Interviewer: A phenylalanine sits beside a methionine on a helix of our target, an SCP2 domain-containing protein from Halobacteria, and an 87-residue minibinder is modeled against that site.

The target is: MTDGEPVRRIEASIDKSDEELEDELPSLLDDIEGQTEELAREHPAVFGRMVNRMEGMDVAAFVSANPDTADQFQTLLWTGMNVLVERTPEVKEEIDDDITVNFTANDCPMKGHLEVDEETETVAGGAGHVDDPTLEISGPADVLVGLVTGNVDPIQGFMQQRYEMDGPVQKGTRLAPIMNTLSSNVPS

The starting binder is: SRVQIEQMAGAVLKRGARKGITHPDQIAVSHELIDIVMANDDPEEEERQVLAVLDRHVGDPRVREMFEDLVILIRVFRDYIREKARQ

A model of the two together, with the target as the first chain:
């Protein structure tokens, strides 16, 4: 019963208007700081709704407005993805290459990375860039977040030129099935 | 749609141009490659026609690689469109 307060706080907040939630975000994220992994593991549907709600806001605006909020959002995003990978053992069947991706938002300071390792059969992501990426992906922050959450289809998004990809195209085509398998297993 | 594939191809060519990788007939070559990939149901015949276009038009290895990458993308989008049509 000790962890009902963060869940209730989240549920009350995500029903608010964009303007109200934007004002409340620093307080909300401070309240759940240190509990991100526990929320992702023990309350995946609530966690997923919170991430999706924030994804639907003006991501570039709230990232630009407050660096602490930006860091906390990145922690939510990558923690959620990394927990999902642990819970999706079938993704290992899609891993047939080493792929390292750096993400760069073009409308705010957000940067991230993703690593696919064939030897260990793992996928992991995090904030910031890594050295010597295989692929560099850039675009609006909301599109890049959507690629990670699965709300932007990577094939349709690229066909519509919603984001840019630099690097060996074959590596990019191997990444799409991995992300599709992960997004198909997102709890709702 | 064919328009979306042509727009995607244009973006790939523009990215190449930012790196100094261009061909004087690159739009026409890209449209020819789209025609071949979108029209063919036989992978061996498609590959033969693609290689013929590249061999005829492209001597620079960097430019050839750009067009080879474009062919890969066109194939991905063709397959995506065909899958959507079956649904």
């Amino acid at each position: 019963m000790t962890d009902g307060e963060p869940v209730r706080r989240i549920e009350a907040s995500i029903d608010k208007s964009d303007e109200e939630l934007e004002d409340e975000l620093p307080s909300l994220l401070d309240d759940i700081e240190g509990q991100t992994e526990e929320l992702a593991r023990e309350h995946p549907a609530v966690f997923g709704r919170m991430v999706n709600r924030m994804e639907g806001m003006d991501v570039a605006a709230f990232v630009s407005a407050n660096p602490d909020t930006a860091d906390q959002f990145q922690t939510l995003l990558w923690t959620g993805m990394n927990v999902l990978v642990e819970r999706t053992p079938e993704v290992k069947e899609e891993i047939d290459d080493d792929i390292t991706v750096n993400f760069t938002a073009n409308d705010c300071p957000m940067k991230g990375h993703l690593e696919v390792d064939e030897e260990t059969e793992t996928v992991a992501g995090g904030a910031g860039h890594v050295d010597d990426p295989t692929l560099e992906i850039s675009g609006p922050a909301d599109v890049l977040v959507g690629l990670v959450t699965g709300n932007v289809d990577p094939i349709q998004g690229f066909m519509q030129q919603r984001y840019e990809m630099d690097g060996p195209v074959q590596k990019g085509t191997r990444l799409a099935p991995i992300m599709n398998t992960l997004s198909s297993n997102v709890p709702s | 749609s064919r328009v979306q594939i042509e727009q995607m191809a244009g973006a790939v060519l523009k990215r190449g141009a930012r790196k100094g990788i261009t061909h004087p007939d690159q739009i026409a070559v890209s449209h020819e490659l789209i025609d071949i990939v979108m029209a063919n149901d036989d992978p061996e015949e498609e590959e033969r026609q693609v290689l013929a276009v590249l061999d005829r038009h492209v001597g620079d290895p960097r430019v050839r690689e750009m067009f080879e990458d474009l062919v890969i993308l066109i194939r991905v989008f063709r397959d995506y469109i065909r899958e959507k049509a079956r649904q």

How do they meet?

Designer: Binder helices 1 and 4 cover that pair, Phe158 and Met159, along with Ile155 and Val169, while the binder's Arg18 and Lys19 form salt bridges to Glu164 and Asp166. Residues numbered above 150 always belong to the target. All structures here are models, and the binding effects estimated from them have not been tested experimentally.

Interviewer: With the starting binder as the baseline, what do A11W and Y80M do?

Designer: They are predicted to be strongly deleterious. In the baseline, Ala11 touches Gln161, and Tyr80 hydrogen-bonds to Asp153 while lying against Ile155, Gln156 and Met159. The mutant has no reliable placement, so either tryptophan's bulk or the missing tyrosine could be responsible.

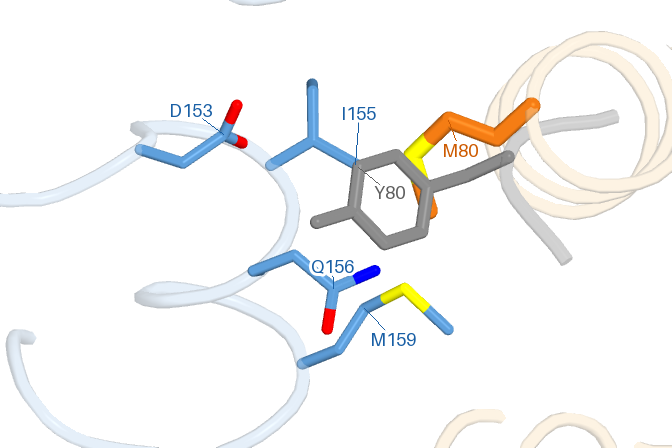
Y80M is shown with target Asp153, Ile155, Gln156 and Met159, the old side chain gray, the new orange and the target residues blue. Throughout, dashed lines are the polar contacts of just the one model drawn; a bond that most other predictions lack is treated as absent in the text.

Interviewer: What about K19L with L73F?

Designer: The prediction is again strongly deleterious. Leucine cannot keep Lys19's salt bridge to Asp166, and Arg18's bridge also disappears. Phe73 retains Leu73's contacts with Phe158 and Val169 and adds Met165, though its larger ring may disturb the fit.

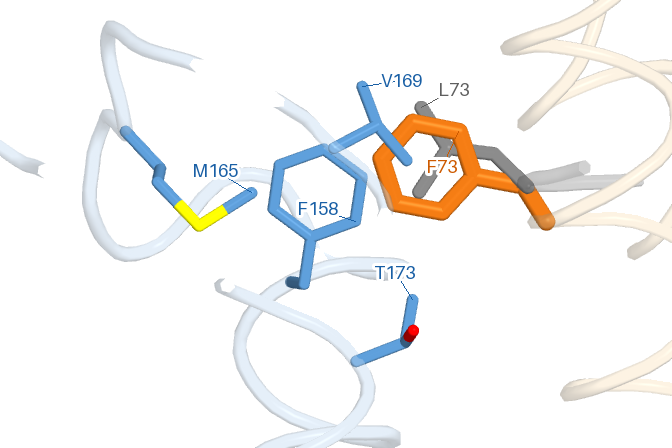
L73F is shown with target Phe158, Met165, Val169 and Thr173.

Interviewer: And H23L with S30V?

Designer: That pair is predicted to be deleterious. Neither loop position 23 nor position 30 in helix 2 steadily touches the target, before or after. Binder Arg15 gains contact with Glu164, but the contacts don't explain the decline.

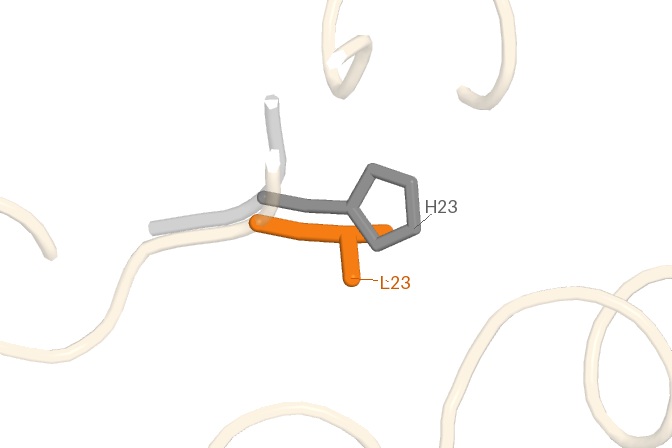
H23L is shown with no target residue close enough to draw.

Interviewer: How do A11S and F77E fare?

Designer: A strongly deleterious effect is predicted, with no dependable bound arrangement. Phe77, in helix 4, normally rests on Ile155, Phe158 and Met159. Burying a charge there is probably costly, although the serine's effect isn't separated out.

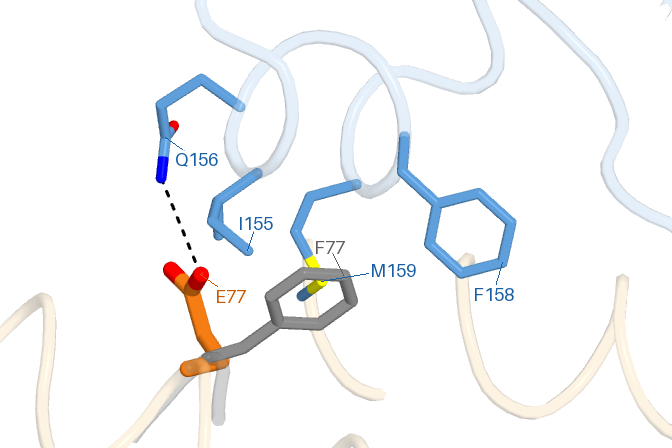
F77E is shown with target Ile155, Gln156, Phe158 and Met159.

Interviewer: Suppose L73Y accompanies Y80M?

Designer: This design is predicted to be highly deleterious and cannot be placed with confidence. It puts a larger, hydroxyl-bearing ring where leucine meets Phe158 and Val169, and removes Tyr80's ring and hydrogen bond. Either could matter.

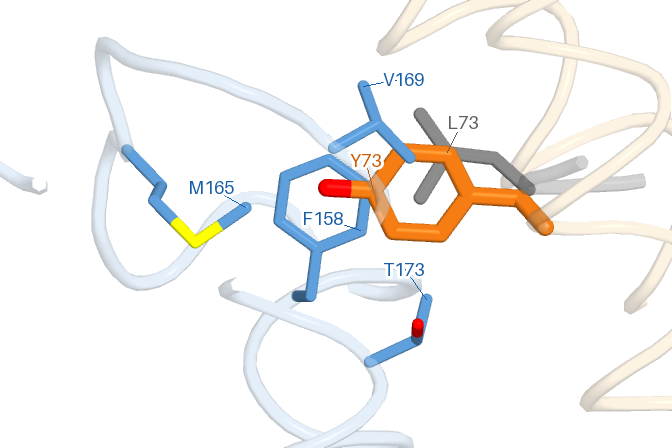
L73Y is shown with target Phe158, Met165, Val169 and Thr173.

Interviewer: What happens with I5L and R18L in helix 1?

Designer: They are predicted to be roughly neutral, so the baseline stays. Leu5 and Met8 pick up Met159, while Arg18's salt bridge and some packing by Gln4 and Phe77 go. The gains may offset the losses.

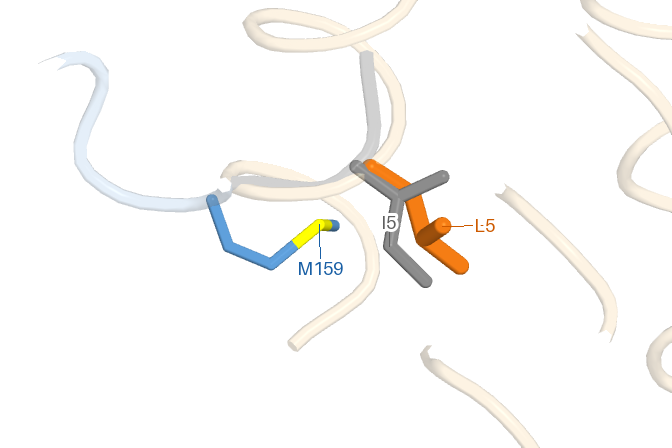
I5L is shown with target Met159.

Interviewer: And D69N with L73F in helix 4?

Designer: Strongly deleterious, according to the prediction. Asn69 touches Val169 as the aspartate does. Phe73 again reaches Met165, but Phe77 loses Ile155 and Phe158. Both L73F designs separate Phe77 from Ile155, suggesting that the added ring displaces its neighbor.

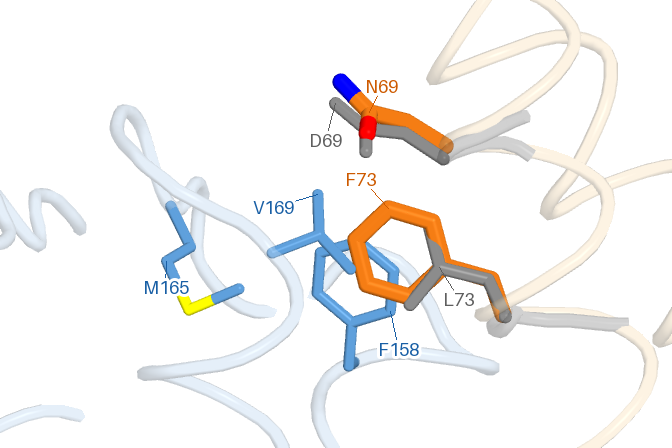
L73F and D69N are shown with target Phe158, Met165 and Val169.

Interviewer: What comes of I72V and F77L?

Designer: The predicted effect is severely deleterious. Position 72 trades Val169 for Thr173 while keeping Gln170, and Leu77 holds only Met159. Leu73 also loses Val169. The smaller side chains seem to leave the hydrophobic patch poorly covered.

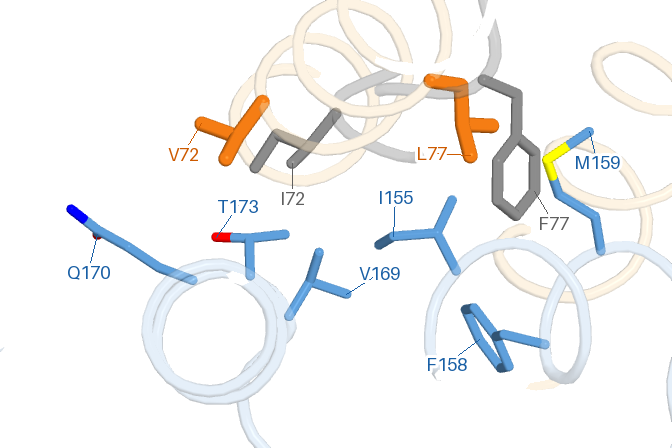
F77L and I72V are shown with target Ile155, Phe158, Met159, Val169, Gln170 and Thr173.

Interviewer: How about L73M and F77M?

Designer: Together they are predicted to be deleterious. Met73 preserves leucine's partners, but Met77 gives up Ile155, and Met8 slips off Phe158. Flexible methionines may supply suitable chemistry without the original shape.

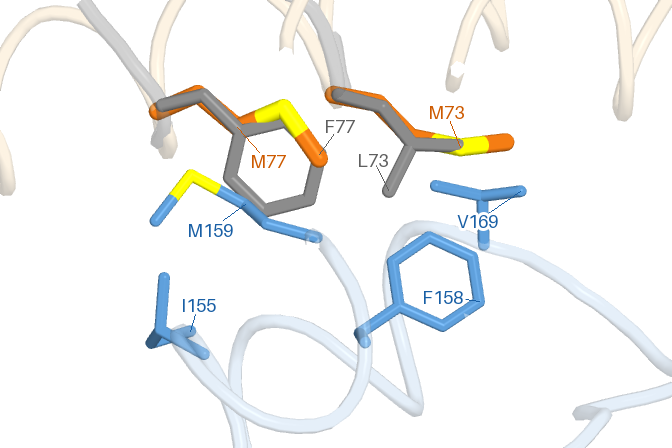
F77M and L73M are shown with target Ile155, Phe158, Met159 and Val169.

Interviewer: And A11K with L73V?

Designer: That design is predicted to be strongly deleterious. Lys11 keeps Gln161 and gains a salt bridge to Glu164, but Arg18 and Lys19 lose theirs. The shorter Val73 no longer reaches Phe158. The new charge pair apparently cannot compensate.

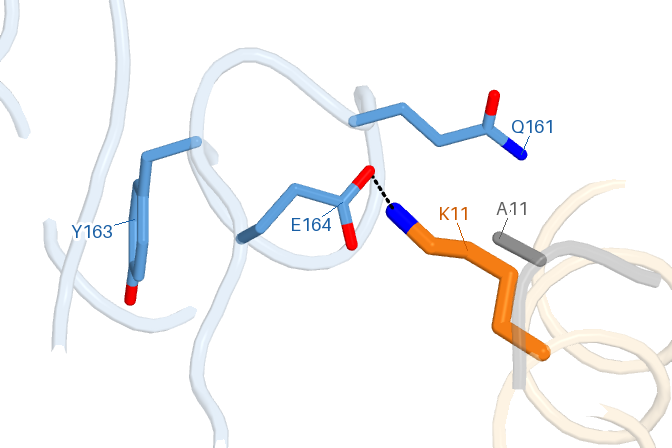
A11K is shown with target Gln161, Tyr163 and Glu164.

Interviewer: What do Q4M and M66A do?

Designer: They are predicted to be beneficial, and this design becomes the baseline. In helix 1, Met4 replaces a polar amide against Met159, plausibly a better hydrophobic match, and Val12 gains contact with Phe158. Position 66 in helix 4 has no stable target contact either way, but could contribute indirectly, so neither mutation gets sole credit.

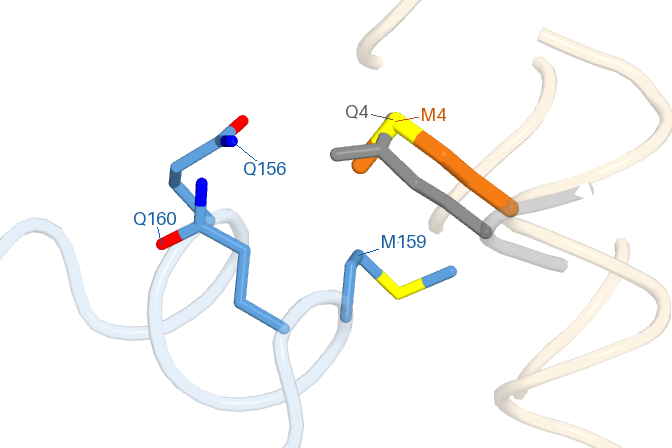
Q4M is shown with target Gln156, Met159 and Gln160.

Interviewer: From that baseline, what about A11R and V12S?

Designer: A large deleterious effect is predicted. Arg11 still touches Gln161, but Ser12 and Met8 both lose Phe158, and Tyr80's hydrogen bond to Asp153 goes. A small polar serine is probably poor cover for the target's ring.

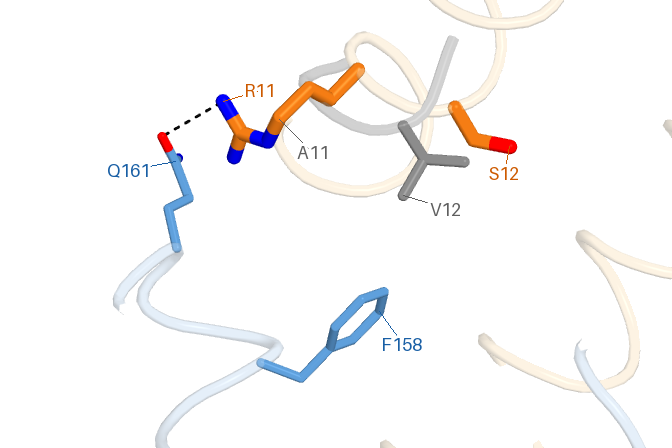
A11R and V12S are shown with target Phe158 and Gln161.

Interviewer: And V76Y with F77I?

Designer: These are predicted to be strongly deleterious. Tyr76 keeps valine's partners, Ile155 and Thr173. Ile77 keeps Met159, Phe77's only steady partner in this baseline, and Met4 gains Gln160. The contacts leave the drop unexplained.

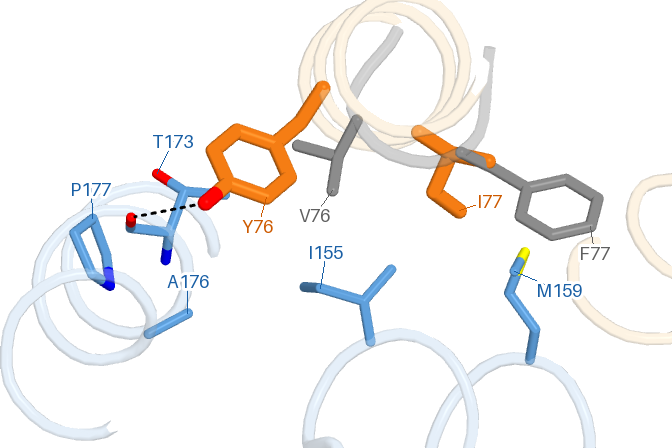
V76Y and F77I are shown with target Ile155, Met159, Thr173, Ala176 and Pro177.

Interviewer: How does L73Y do alongside Y80Q?

Designer: It comes out as strongly deleterious in the prediction, with no trustworthy binding position. As with L73Y and Y80M, crowding near Phe158 and Val169 or losing the ring over Ile155 could be the cause.

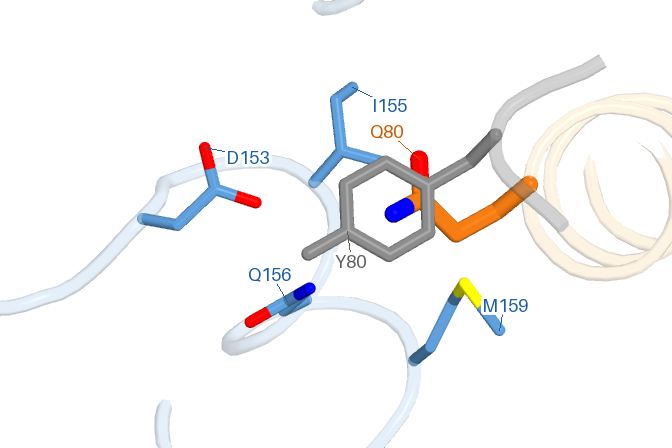
Y80Q is shown with target Asp153, Ile155, Gln156 and Met159.

Interviewer: What about R18K and F77Q?

Designer: The pair is predicted to be deleterious. Arg18 only grazes Glu164 in the baseline, and lysine makes no lasting contact. Gln77 stays against Met159, joined by Ile81, but an amide probably suits that nonpolar surface less than phenylalanine does.

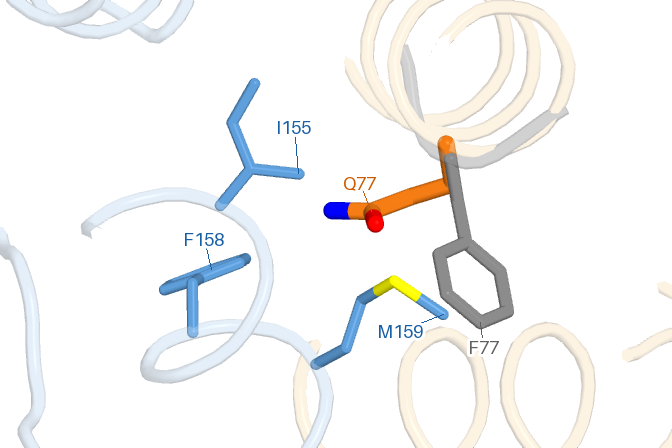
F77Q is shown with target Ile155, Phe158 and Met159.

Interviewer: And M8W with A11Q?

Designer: Those are also predicted to be deleterious. Trp8 keeps Phe158 and Met159 and adds Gln161, which position 11 still touches. Val12 loses Phe158, however, so the extra bulk may hold that part of helix 1 away.

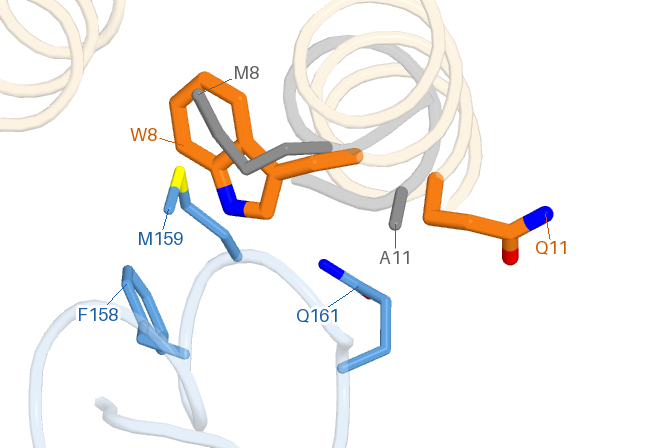
M8W and A11Q are shown with target Phe158, Met159 and Gln161.

Interviewer: What follows from R15Y and V76L?

Designer: The predicted effect is about neutral, and neither is kept. Position 15 in helix 1 exchanges contact with Glu164 for a hydrogen bond to Gly167's backbone. Leu76 keeps Ile155 but loses Thr173. Gln7 and Ala11 gain Met159 as Met8 and Val12 leave Phe158, perhaps an even trade.

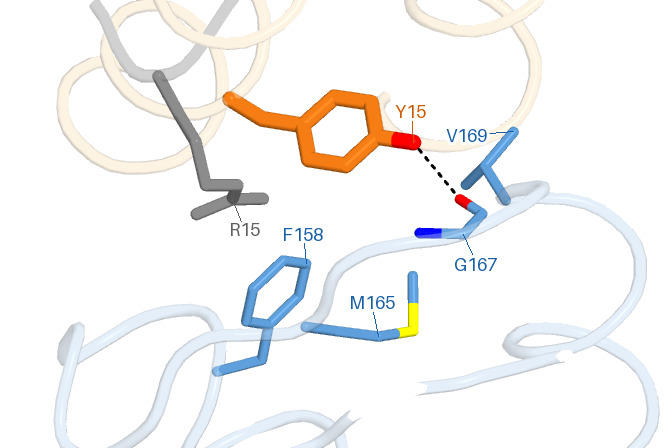
R15Y is shown with target Phe158, Met165, Gly167 and Val169, the old binder laid onto the new pose.

Interviewer: And R15Q with D69E?

Designer: This design is predicted to be beneficial and becomes the baseline. Gln15 leaves Glu164 to lie against Phe158 and hydrogen-bond to Met165's backbone. Glu69 keeps the contact with Val169 and adds a hydrogen bond to its backbone, perhaps because glutamate reaches farther than aspartate. Either mutation or both could supply the gain.

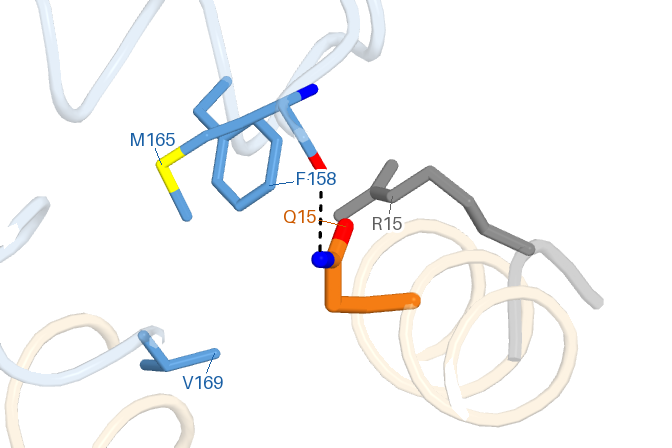
R15Q is shown with target Phe158, Met165 and Val169, the old binder laid onto the new pose.

Interviewer: Which design is best overall?

Designer: The one carrying Q4M, R15Q, M66A and D69E, which has a confidently modeled interface and is predicted to improve on the start.

Its sequence is: SRVMIEQMAGAVLKQGARKGITHPDQIAVSHELIDIVMANDDPEEEERQVLAVLDRHVGDPRVREAFEELVILIRVFRDYIREKARQ

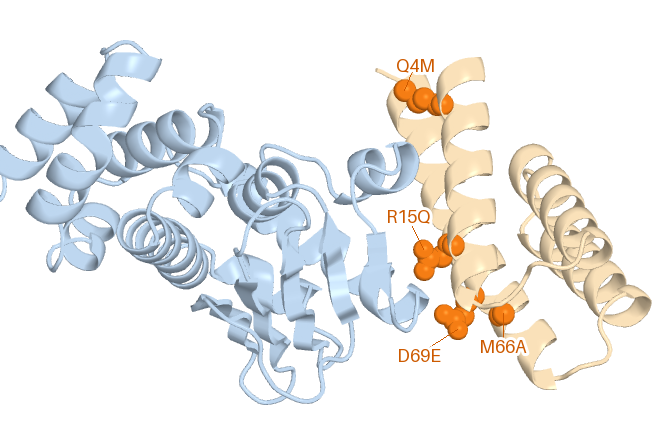
The final complex is shown with the target pale blue, the binder pale orange and side chains that differ from the start as orange spheres.

Interviewer: So what does this target want from a binder?

Designer: The predictions favor closely fitted hydrophobic cover. On binder helix 4, that means Leu73 against Phe158 and Val169, a modest aliphatic residue at 76 against Ile155, and aromatic Phe77 and Tyr80 over Ile155 and Met159. Tyr80's hydrogen bond to Asp153 is absent from the final model, so its packing may matter more. On helix 1, Met4, Met8 and a small Ala11 gather around Met159.

Around that patch, they favor polar side chains that reach the target's backbone, as Gln15, Lys19 and Glu69 do. Lys14 and Arg18 face the acidic edge formed by Glu164 and Asp166, although Arg18 is replaced in a neutral design.

They disfavor designs that enlarge position 11 or replace Leu73, Phe77 or Tyr80, even when new contacts appear. Because every mutation comes paired with another, these preferences for individual positions remain inferences.